# Shaping a nanobody for an OmpA-like domain

A tryptophan on a helix is the landmark of this binding site, which also takes in a neighbouring β-strand rich in valine and isoleucine. The target is an OmpA-like domain-containing protein from Aliarcobacter cryaerophilus, and the binder is a 121-residue nanobody.

Target sequence: MPMDNVFAIGKADANQTGKDWLRVLANSLKNKNYKEIKVERHTDNIPINTSSYPSNWELSSARASSAVRFLIENGMDINKIAALGYAETKPLVDNNSDTNRAKNRRVEIIIVGNTDINK

Starting nanobody: QVQLVESGGGLVQAGGSLRLSCAASGFTVSNYDMRWYRQAPGKEREWVAAIIREGGSTYYADSVKGRFTISRDNAKNTVYLQMNSLKPEDTAVYYCNVRLPIMPGVYLKYWGQGTQVTVSA

The predicted pose of the binder on its target:
Amino acid sequence: MPMDNVFAIGKADANQTGKDWLRVLANSLKNKNYKEIKVERHTDNIPINTSSYPSNWELSSARASSAVRFLIENGMDINKIAALGYAETKPLVDNNSDTNRAKNRRVEIIIVGNTDINK
Amino acid sequence: QVQLVESGGGLVQAGGSLRLSCAASGFTVSNYDMRWYRQAPGKEREWVAAIIREGGSTYYADSVKGRFTISRDNAKNTVYLQMNSLKPEDTAVYYCNVRLPIMPGVYLKYWGQGTQVTVSA
């Protein structure tokens, strides 16, 4: 049985389990030489339309932003972090079952190592 | 600490071949899906190939099917991309990538620094 996700249904703020994991992540990275951190939030293809979140764009963007703010509060460098909401546009698996839709409802935290990337 | 280091890029004439390597540390490559991506100047990064954990099934973008082969050497903890019949449109920085599941619904994605492939006409 899968564990609870990072966010409660219909809410942008991380639940306690999500906060605990984000705090552990921030602590593990604050002394590391990274170039940037990106927090990507993805939804399944089920439409949402609430007063707070008219679409999966608003929901995914708000959840990504909430996670970024929490990581900054826990020591991540504000100049090296970004929030991205993708709604349902980047599924990990086809949205053809409840199991697969659950896999698409996810957060991906992108860690880009400090490299000498020519511009 | 997780690290991915790509190598094997270079300048090659159209029709030629190159083999890219992605040396991994901090995790065992056979336990996770491993992927190659590429990014040409001024374009978005695009997926190229994947090798799935366990049985090692492989998948390719249509633009490279039949020309590129992804493989892994578990003893060296390394993933390879064999690129044959190279075309100028294959010119890009090539990156390997791993997505590590941390808990249900949470992943960490690591990228290497990339290796440049330039295919001259």

Every structure and binding verdict here comes from computation, not measurement. Numbering is sequential along each chain rather than following an antibody scheme.

In the starting design, the first lead, CDR3 pairs backbone to backbone with target Val107, Ile109 and Ile111. Binder Ile102 and Met103 rest against that tryptophan, Trp21.

## 1. Tyr107→Val and Leu108→Arg

Do these CDR3 mutations make a better or a worse binder?

Result: A far worse binder is predicted, and the starting design stays.

In the lead, binder Tyr107 lies against target Leu92, Arg106 and Glu108, while binder Leu108 nestles among target Leu25, Ile109 and Ile111. The variant cannot be placed reliably. A charged arginine probably suits that hydrophobic patch poorly, though the two mutations cannot be judged separately.

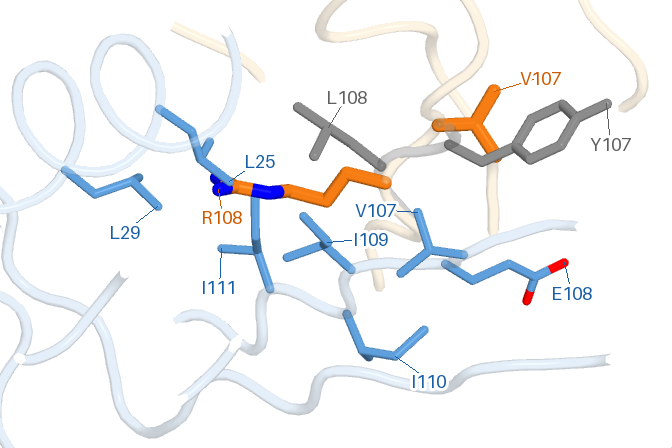
Tyr107→Val and Leu108→Arg overlaid on the earlier pose, with old side chains gray, new ones orange and target residues, including Leu25, Ile109 and Ile111, blue. In every panel, a dashed line is a polar contact in that particular model; the text follows the consensus of the predictions, so the two can differ.

## 2. Tyr107→Phe and Lys109→Phe

Would two phenylalanines in CDR3 be worth keeping?

Result: No, predicted binding declines sharply.

Binder Lys109 forms a salt bridge with target Glu108 and touches target Ile110. Phenylalanine cannot make that bridge, and at binder position 107 it removes a hydroxyl. No dependable pose emerges, perhaps because the target's glutamate is left without polar company.

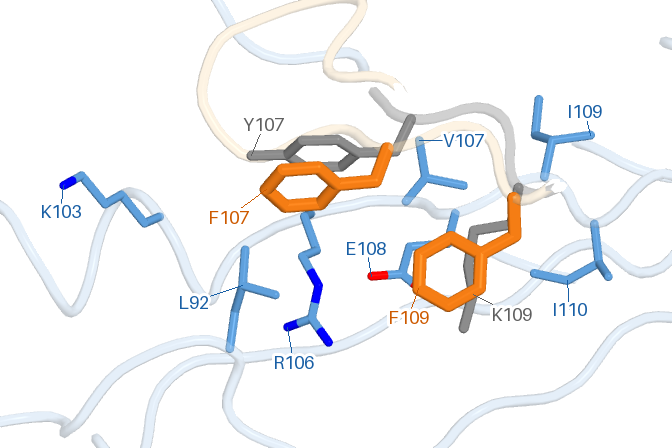
Tyr107→Phe and Lys109→Phe overlaid on the earlier pose, near target Leu92, Glu108 and Ile110.

## 3. Pro104→Tyr and Tyr107→Pro

Would this CDR3 pair count as affinity maturation?

Result: No, it severely erodes predicted affinity.

Binder Pro104 touches target Pro2, and the backbone of binder Tyr107 hydrogen-bonds to target Val107 and Ile109. Proline has no backbone NH to donate, so at position 107 it plausibly breaks the strand pairing. The variant's placement is uncertain.

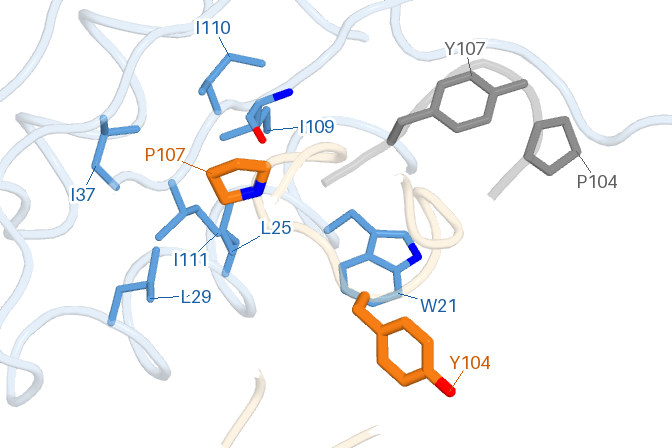
Tyr107→Pro and Pro104→Tyr superimposed on the earlier pose, with target Trp21, Leu25 and Ile109.

## 4. Pro104→Asn, Val106→Pro and Leu108→Val

Are these CDR3 mutations enhancing, neutral or detrimental?

Result: Strongly detrimental to modelled affinity.

The lead's Pro104 meets target Pro2, its Val106 meets target Val107, and its Leu108 reaches the patch around target Leu25. No convincing complex is found for the variant. Proline may distort the pairing strand, and the shorter valine may fall short of the patch.

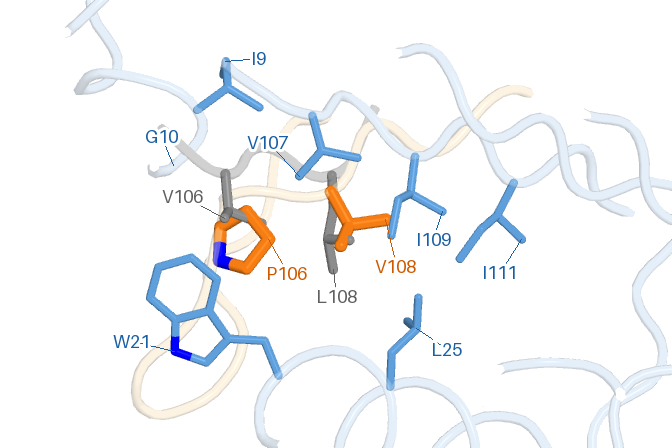
Val106→Pro and Leu108→Val with target Trp21, Leu25, Val107 and Ile109.

## 5. Tyr107→Val and Lys109→Asn

Would these smaller CDR3 side chains be a gain or a loss?

Result: A predicted gain, and this variant becomes the current lead.

Both positions keep their backbone hydrogen bonds. Binder Val107 gives up target Leu92 and Arg106 but still touches target Glu108, to which binder Asn109 offers a hydrogen bond in place of lysine's salt bridge. Binder Arg99 now bridges to that glutamate, and binder Pro104 gains a backbone hydrogen bond to target Asn5. Valine's preference for strands and the rearranged polar contacts may both help.

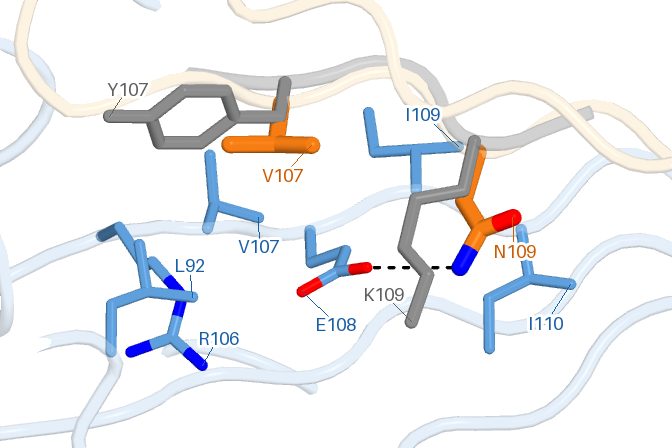
Lys109→Asn and Tyr107→Val with target Leu92, Arg106, Glu108 and Ile110.

## 6. Ser30→Arg, Val107→Ile and Asn109→Ser

Is the nanobody better or worse with one mutation in CDR1 and two in CDR3?

Result: Worse, by prediction, so the current lead stands.

Binder position 30 has no lasting target contact before or after. CDR3, however, shifts register: its residue 107 pairs with target Ile109 and Ile111 instead of Val107 and Ile109, and its residue 109 moves along to target Ile111 and Gly113. Both lose target Glu108, which may explain the decline.

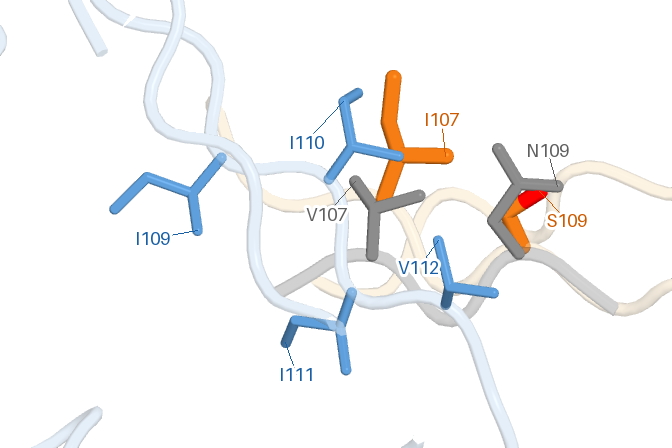
Asn109→Ser and Val107→Ile beside target Ile109 through Val112, with the old binder overlaid on the new pose.

## 7. Val107→Ile and Asn109→Ser

Is the same CDR3 pair worth adopting with CDR1 untouched?

Result: No, computed binding declines relative to the current lead.

The same shift appears, with binder Ile107 against target Ile110 and binder Ser109 against target Val112, both away from target Glu108. The altered pose therefore does not need the CDR1 arginine.

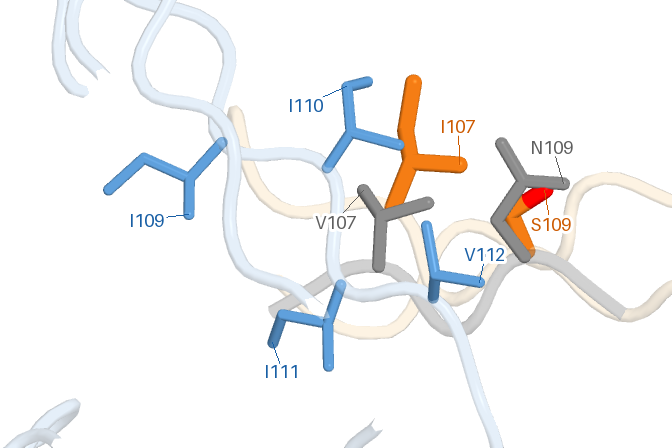
Asn109→Ser and Val107→Ile near target Ile110 and Val112, with the old binder superimposed on the new pose.

## 8. Arg99→Gly and Tyr110→Phe

Do these mutations at opposite ends of CDR3 mature affinity?

Result: No, expected affinity falls steeply.

Binder Phe110 touches target Ile111 as tyrosine does, but Gly99 loses the salt bridge to target Glu108. Binder Val2 also loses its hydrogen bond to target Asn114, and packing loosens at binder Val106 and Asn109. The missing charge, or glycine's flexibility, seems the likelier cause.

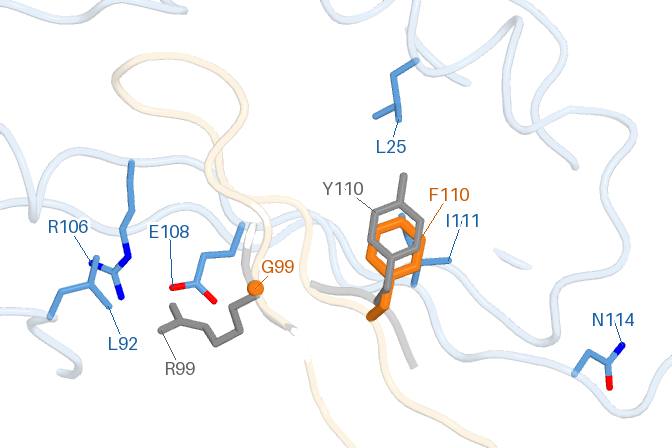
Tyr110→Phe and Arg99→Gly with target Arg106, Glu108 and Ile111.

## 9. Ile102→Pro and Asn109→Ser

Is this CDR3 combination enhancing, neutral or detrimental?

Result: Neutral in the prediction, and it is not carried forward.

Binder Pro102 keeps the contact with target Trp21. Binder Ser109 loses target Glu108 yet stays in register, so serine does not always bring a shift. Binder Met103 and Gln113 gain contacts while Val2 and Pro104 lose hydrogen bonds, changes that may roughly cancel.

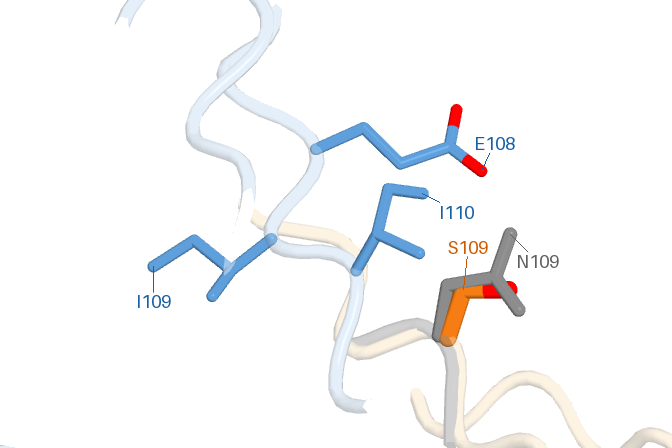
Asn109→Ser with target Glu108, Ile109 and Ile110.

## 10. Arg99→Asn, Leu108→Val and Asn109→Asp

Would this CDR3 trio be a gain or a loss?

Result: A large loss in predicted binding.

In the current lead, binder Arg99 and Asn109 both engage target Glu108, while binder Leu108 touches target Trp21, Leu25 and Ile109. The variant has no trustworthy pose. Removing a positive charge and adding a negative one probably repels the glutamate, and valine may thin the hydrophobic contact.

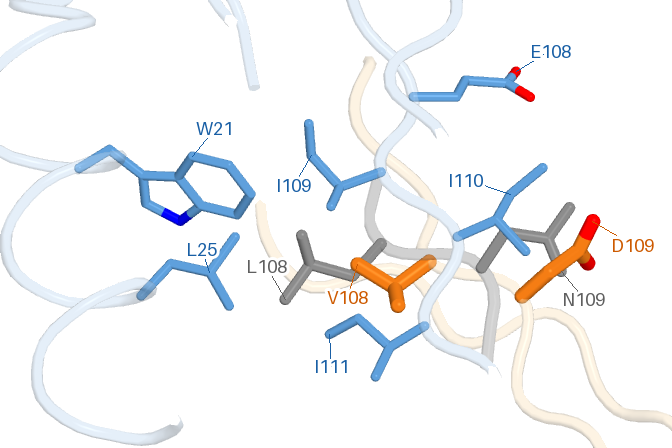
Asn109→Asp and Leu108→Val with target Trp21, Leu25 and Glu108.

## 11. Tyr32→Asn, Arg99→Lys and Ile102→Pro

Do these CDR1 and CDR3 mutations give a better or a worse binder?

Result: A better binder is predicted, and all three enter the current lead.

Binder Lys99 keeps the salt bridge to target Glu108 without arginine's close approach to target Arg106, possibly easing repulsion. Binder Pro102 stays on target Trp21, and target Asn5 trades a hydrogen bond with binder Pro104 for contact with Met103. Binder position 32 makes no steady contact either way. No single mutation can take the credit.

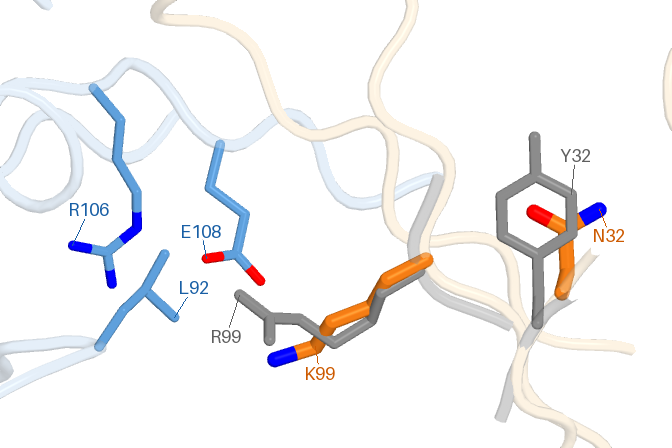
Arg99→Lys and Tyr32→Asn with target Leu92, Arg106 and Glu108.

## 12. Lys99→Thr, Gly105→Thr and Tyr110→Glu

Would these CDR3 mutations be worth keeping?

Result: No, modelled binding drops heavily.

The new contacts are uncertain, but the old ones suggest reasons. Binder Thr99 cannot form lysine's salt bridge to target Glu108. A side chain at binder position 105 may hinder its backbone bond to target Val107, and binder Glu110 puts charge where a ring covers target Ile111.

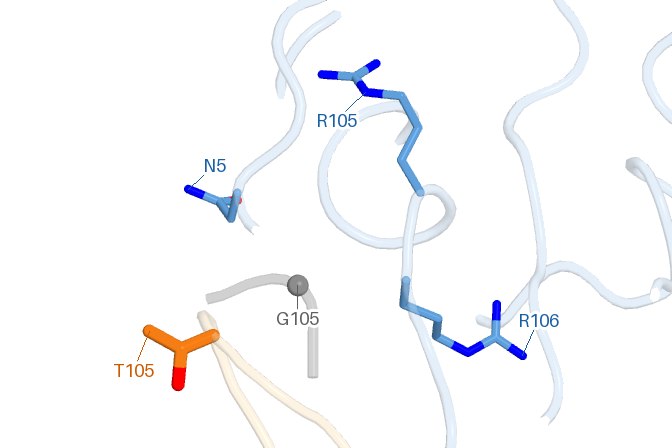
Gly105→Thr overlaid on the earlier pose, with target Asn5, Arg105 and Arg106.

## 13. Val106→Trp, Leu108→Lys and Asn109→Tyr

Are these larger CDR3 side chains affinity-maturing?

Result: No, they greatly erode computed affinity.

Binder Val106 and Leu108 share target Trp21 and its hydrophobic neighbours, while binder Asn109 hydrogen-bonds to target Glu108. The variant finds no reliable seat. Lysine would bring charge into the nonpolar patch, and the two rings may crowd the paired strands.

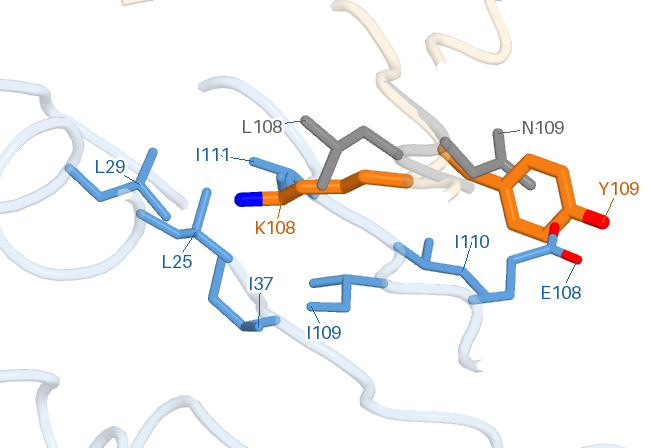
Asn109→Tyr and Leu108→Lys superimposed on the earlier pose, with target Leu25, Glu108 and Ile109.

## 14. Pro101→Tyr, Val107→Ile and Tyr110→Phe

How does this CDR3 set classify: enhancing, neutral or detrimental?

Result: Enhancing for predicted affinity, making it the current lead.

Binder Ile107 preserves valine's backbone bonds and its contact with target Glu108, and binder Phe110 stays on target Ile111. Binder position 101 remains without a steady partner, while Pro104 regains its hydrogen bond to target Asn5. Such similar contacts do not fully explain the gain. Notably, isoleucine holds the register here, where binder position 109 is asparagine.

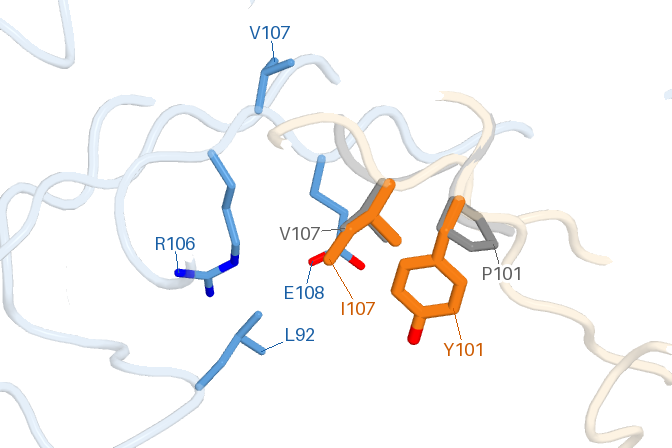
Val107→Ile and Pro101→Tyr with target Leu92, Arg106 and Glu108.

## 15. Met103→Glu, Ile107→Ala and Leu108→Trp

Do these CDR3 mutations bring a gain or a loss?

Result: A heavy loss is predicted.

Binder Met103 lies against target Asn5 and Trp21, binder Ile107 against target Glu108, and binder Leu108 in the hydrophobic patch. With no credible pose, the reasons are tentative: glutamate replaces a nonpolar contact, alanine favors strands less, and tryptophan may be too bulky.

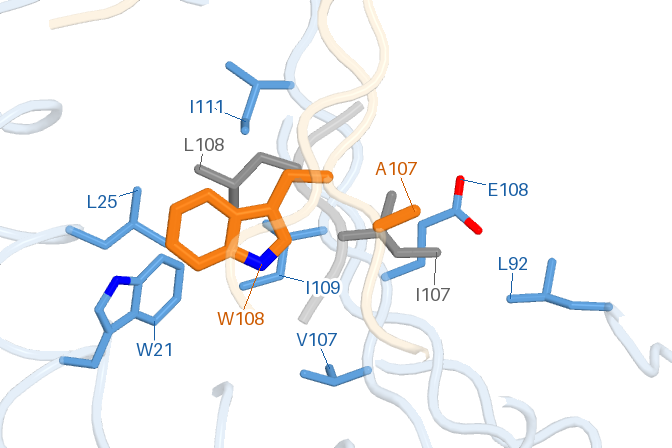
Ile107→Ala and Leu108→Trp overlaid on the earlier pose, with target Trp21, Leu25 and Glu108.

## 16. Lys99→Ser and Pro102→Gln

Is the binder better or worse with these uncharged polar residues in CDR3?

Result: Far worse, by prediction, and the current lead stays.

Binder Gln102 still touches target Trp21. Binder Lys99 only grazes target Glu108 in the current lead, yet Ser99 has no lasting contact at all, and binder Asn109 stops packing against that glutamate. The contacts change little for so large a drop, so lysine's longer-range attraction or proline's rigidity may matter.

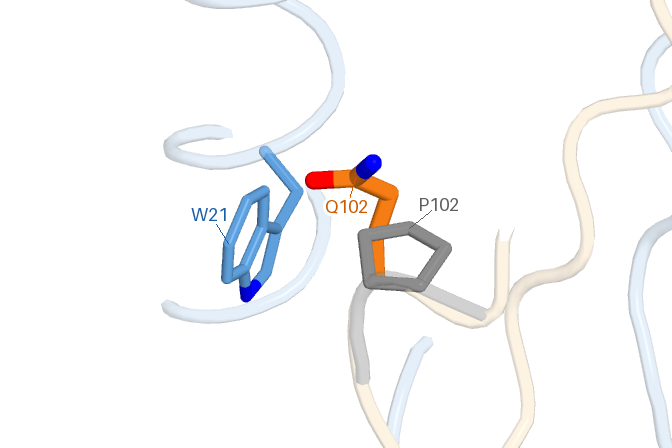
Pro102→Gln with target Trp21.

## Which design comes out best?

The round 14 design is predicted to bind far better than the start, with a confidently modelled interface. Its net mutations are Tyr32→Asn, Arg99→Lys, Pro101→Tyr, Ile102→Pro, Tyr107→Ile, Lys109→Asn and Tyr110→Phe.

Final nanobody: QVQLVESGGGLVQAGGSLRLSCAASGFTVSNNDMRWYRQAPGKEREWVAAIIREGGSTYYADSVKGRFTISRDNAKNTVYLQMNSLKPEDTAVYYCNVKLYPMPGVILNFWGQGTQVTVSA

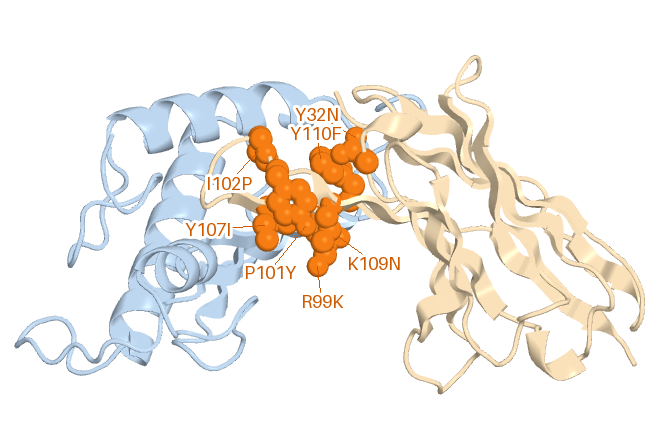
The whole final complex, with the target pale blue, the binder pale orange and side chains that differ from the start as orange spheres.

## What does this target want from a binder?

The predictions favor a strand that extends the target's sheet. Binder Gly105, Ile107, Asn109 and framework Trp111 supply backbone hydrogen bonds along target Val107 to Gly113.

Toward target Trp21 and Leu25, they favor nonpolar binder residues: proline or isoleucine at 102, methionine at 103, valine at 106 and leucine at 108. Every variant replacing that leucine fares far worse, though always with other mutations present. Tyrosine or phenylalanine at binder position 110 covers target Ile111.

Around target Glu108, they favor a positive charge at binder position 99, valine or isoleucine at 107, and a small, neutral polar residue such as asparagine at 109.

Since mutations come in groups, the cautions are inferences. The predictions disfavor proline within the pairing strand, charge or a change of size at binder position 108, an acidic or aromatic residue at 109, and loss of the charge at 99. They also disfavor combining binder Ile107 with Ser109, which shifts the modelled strand out of register.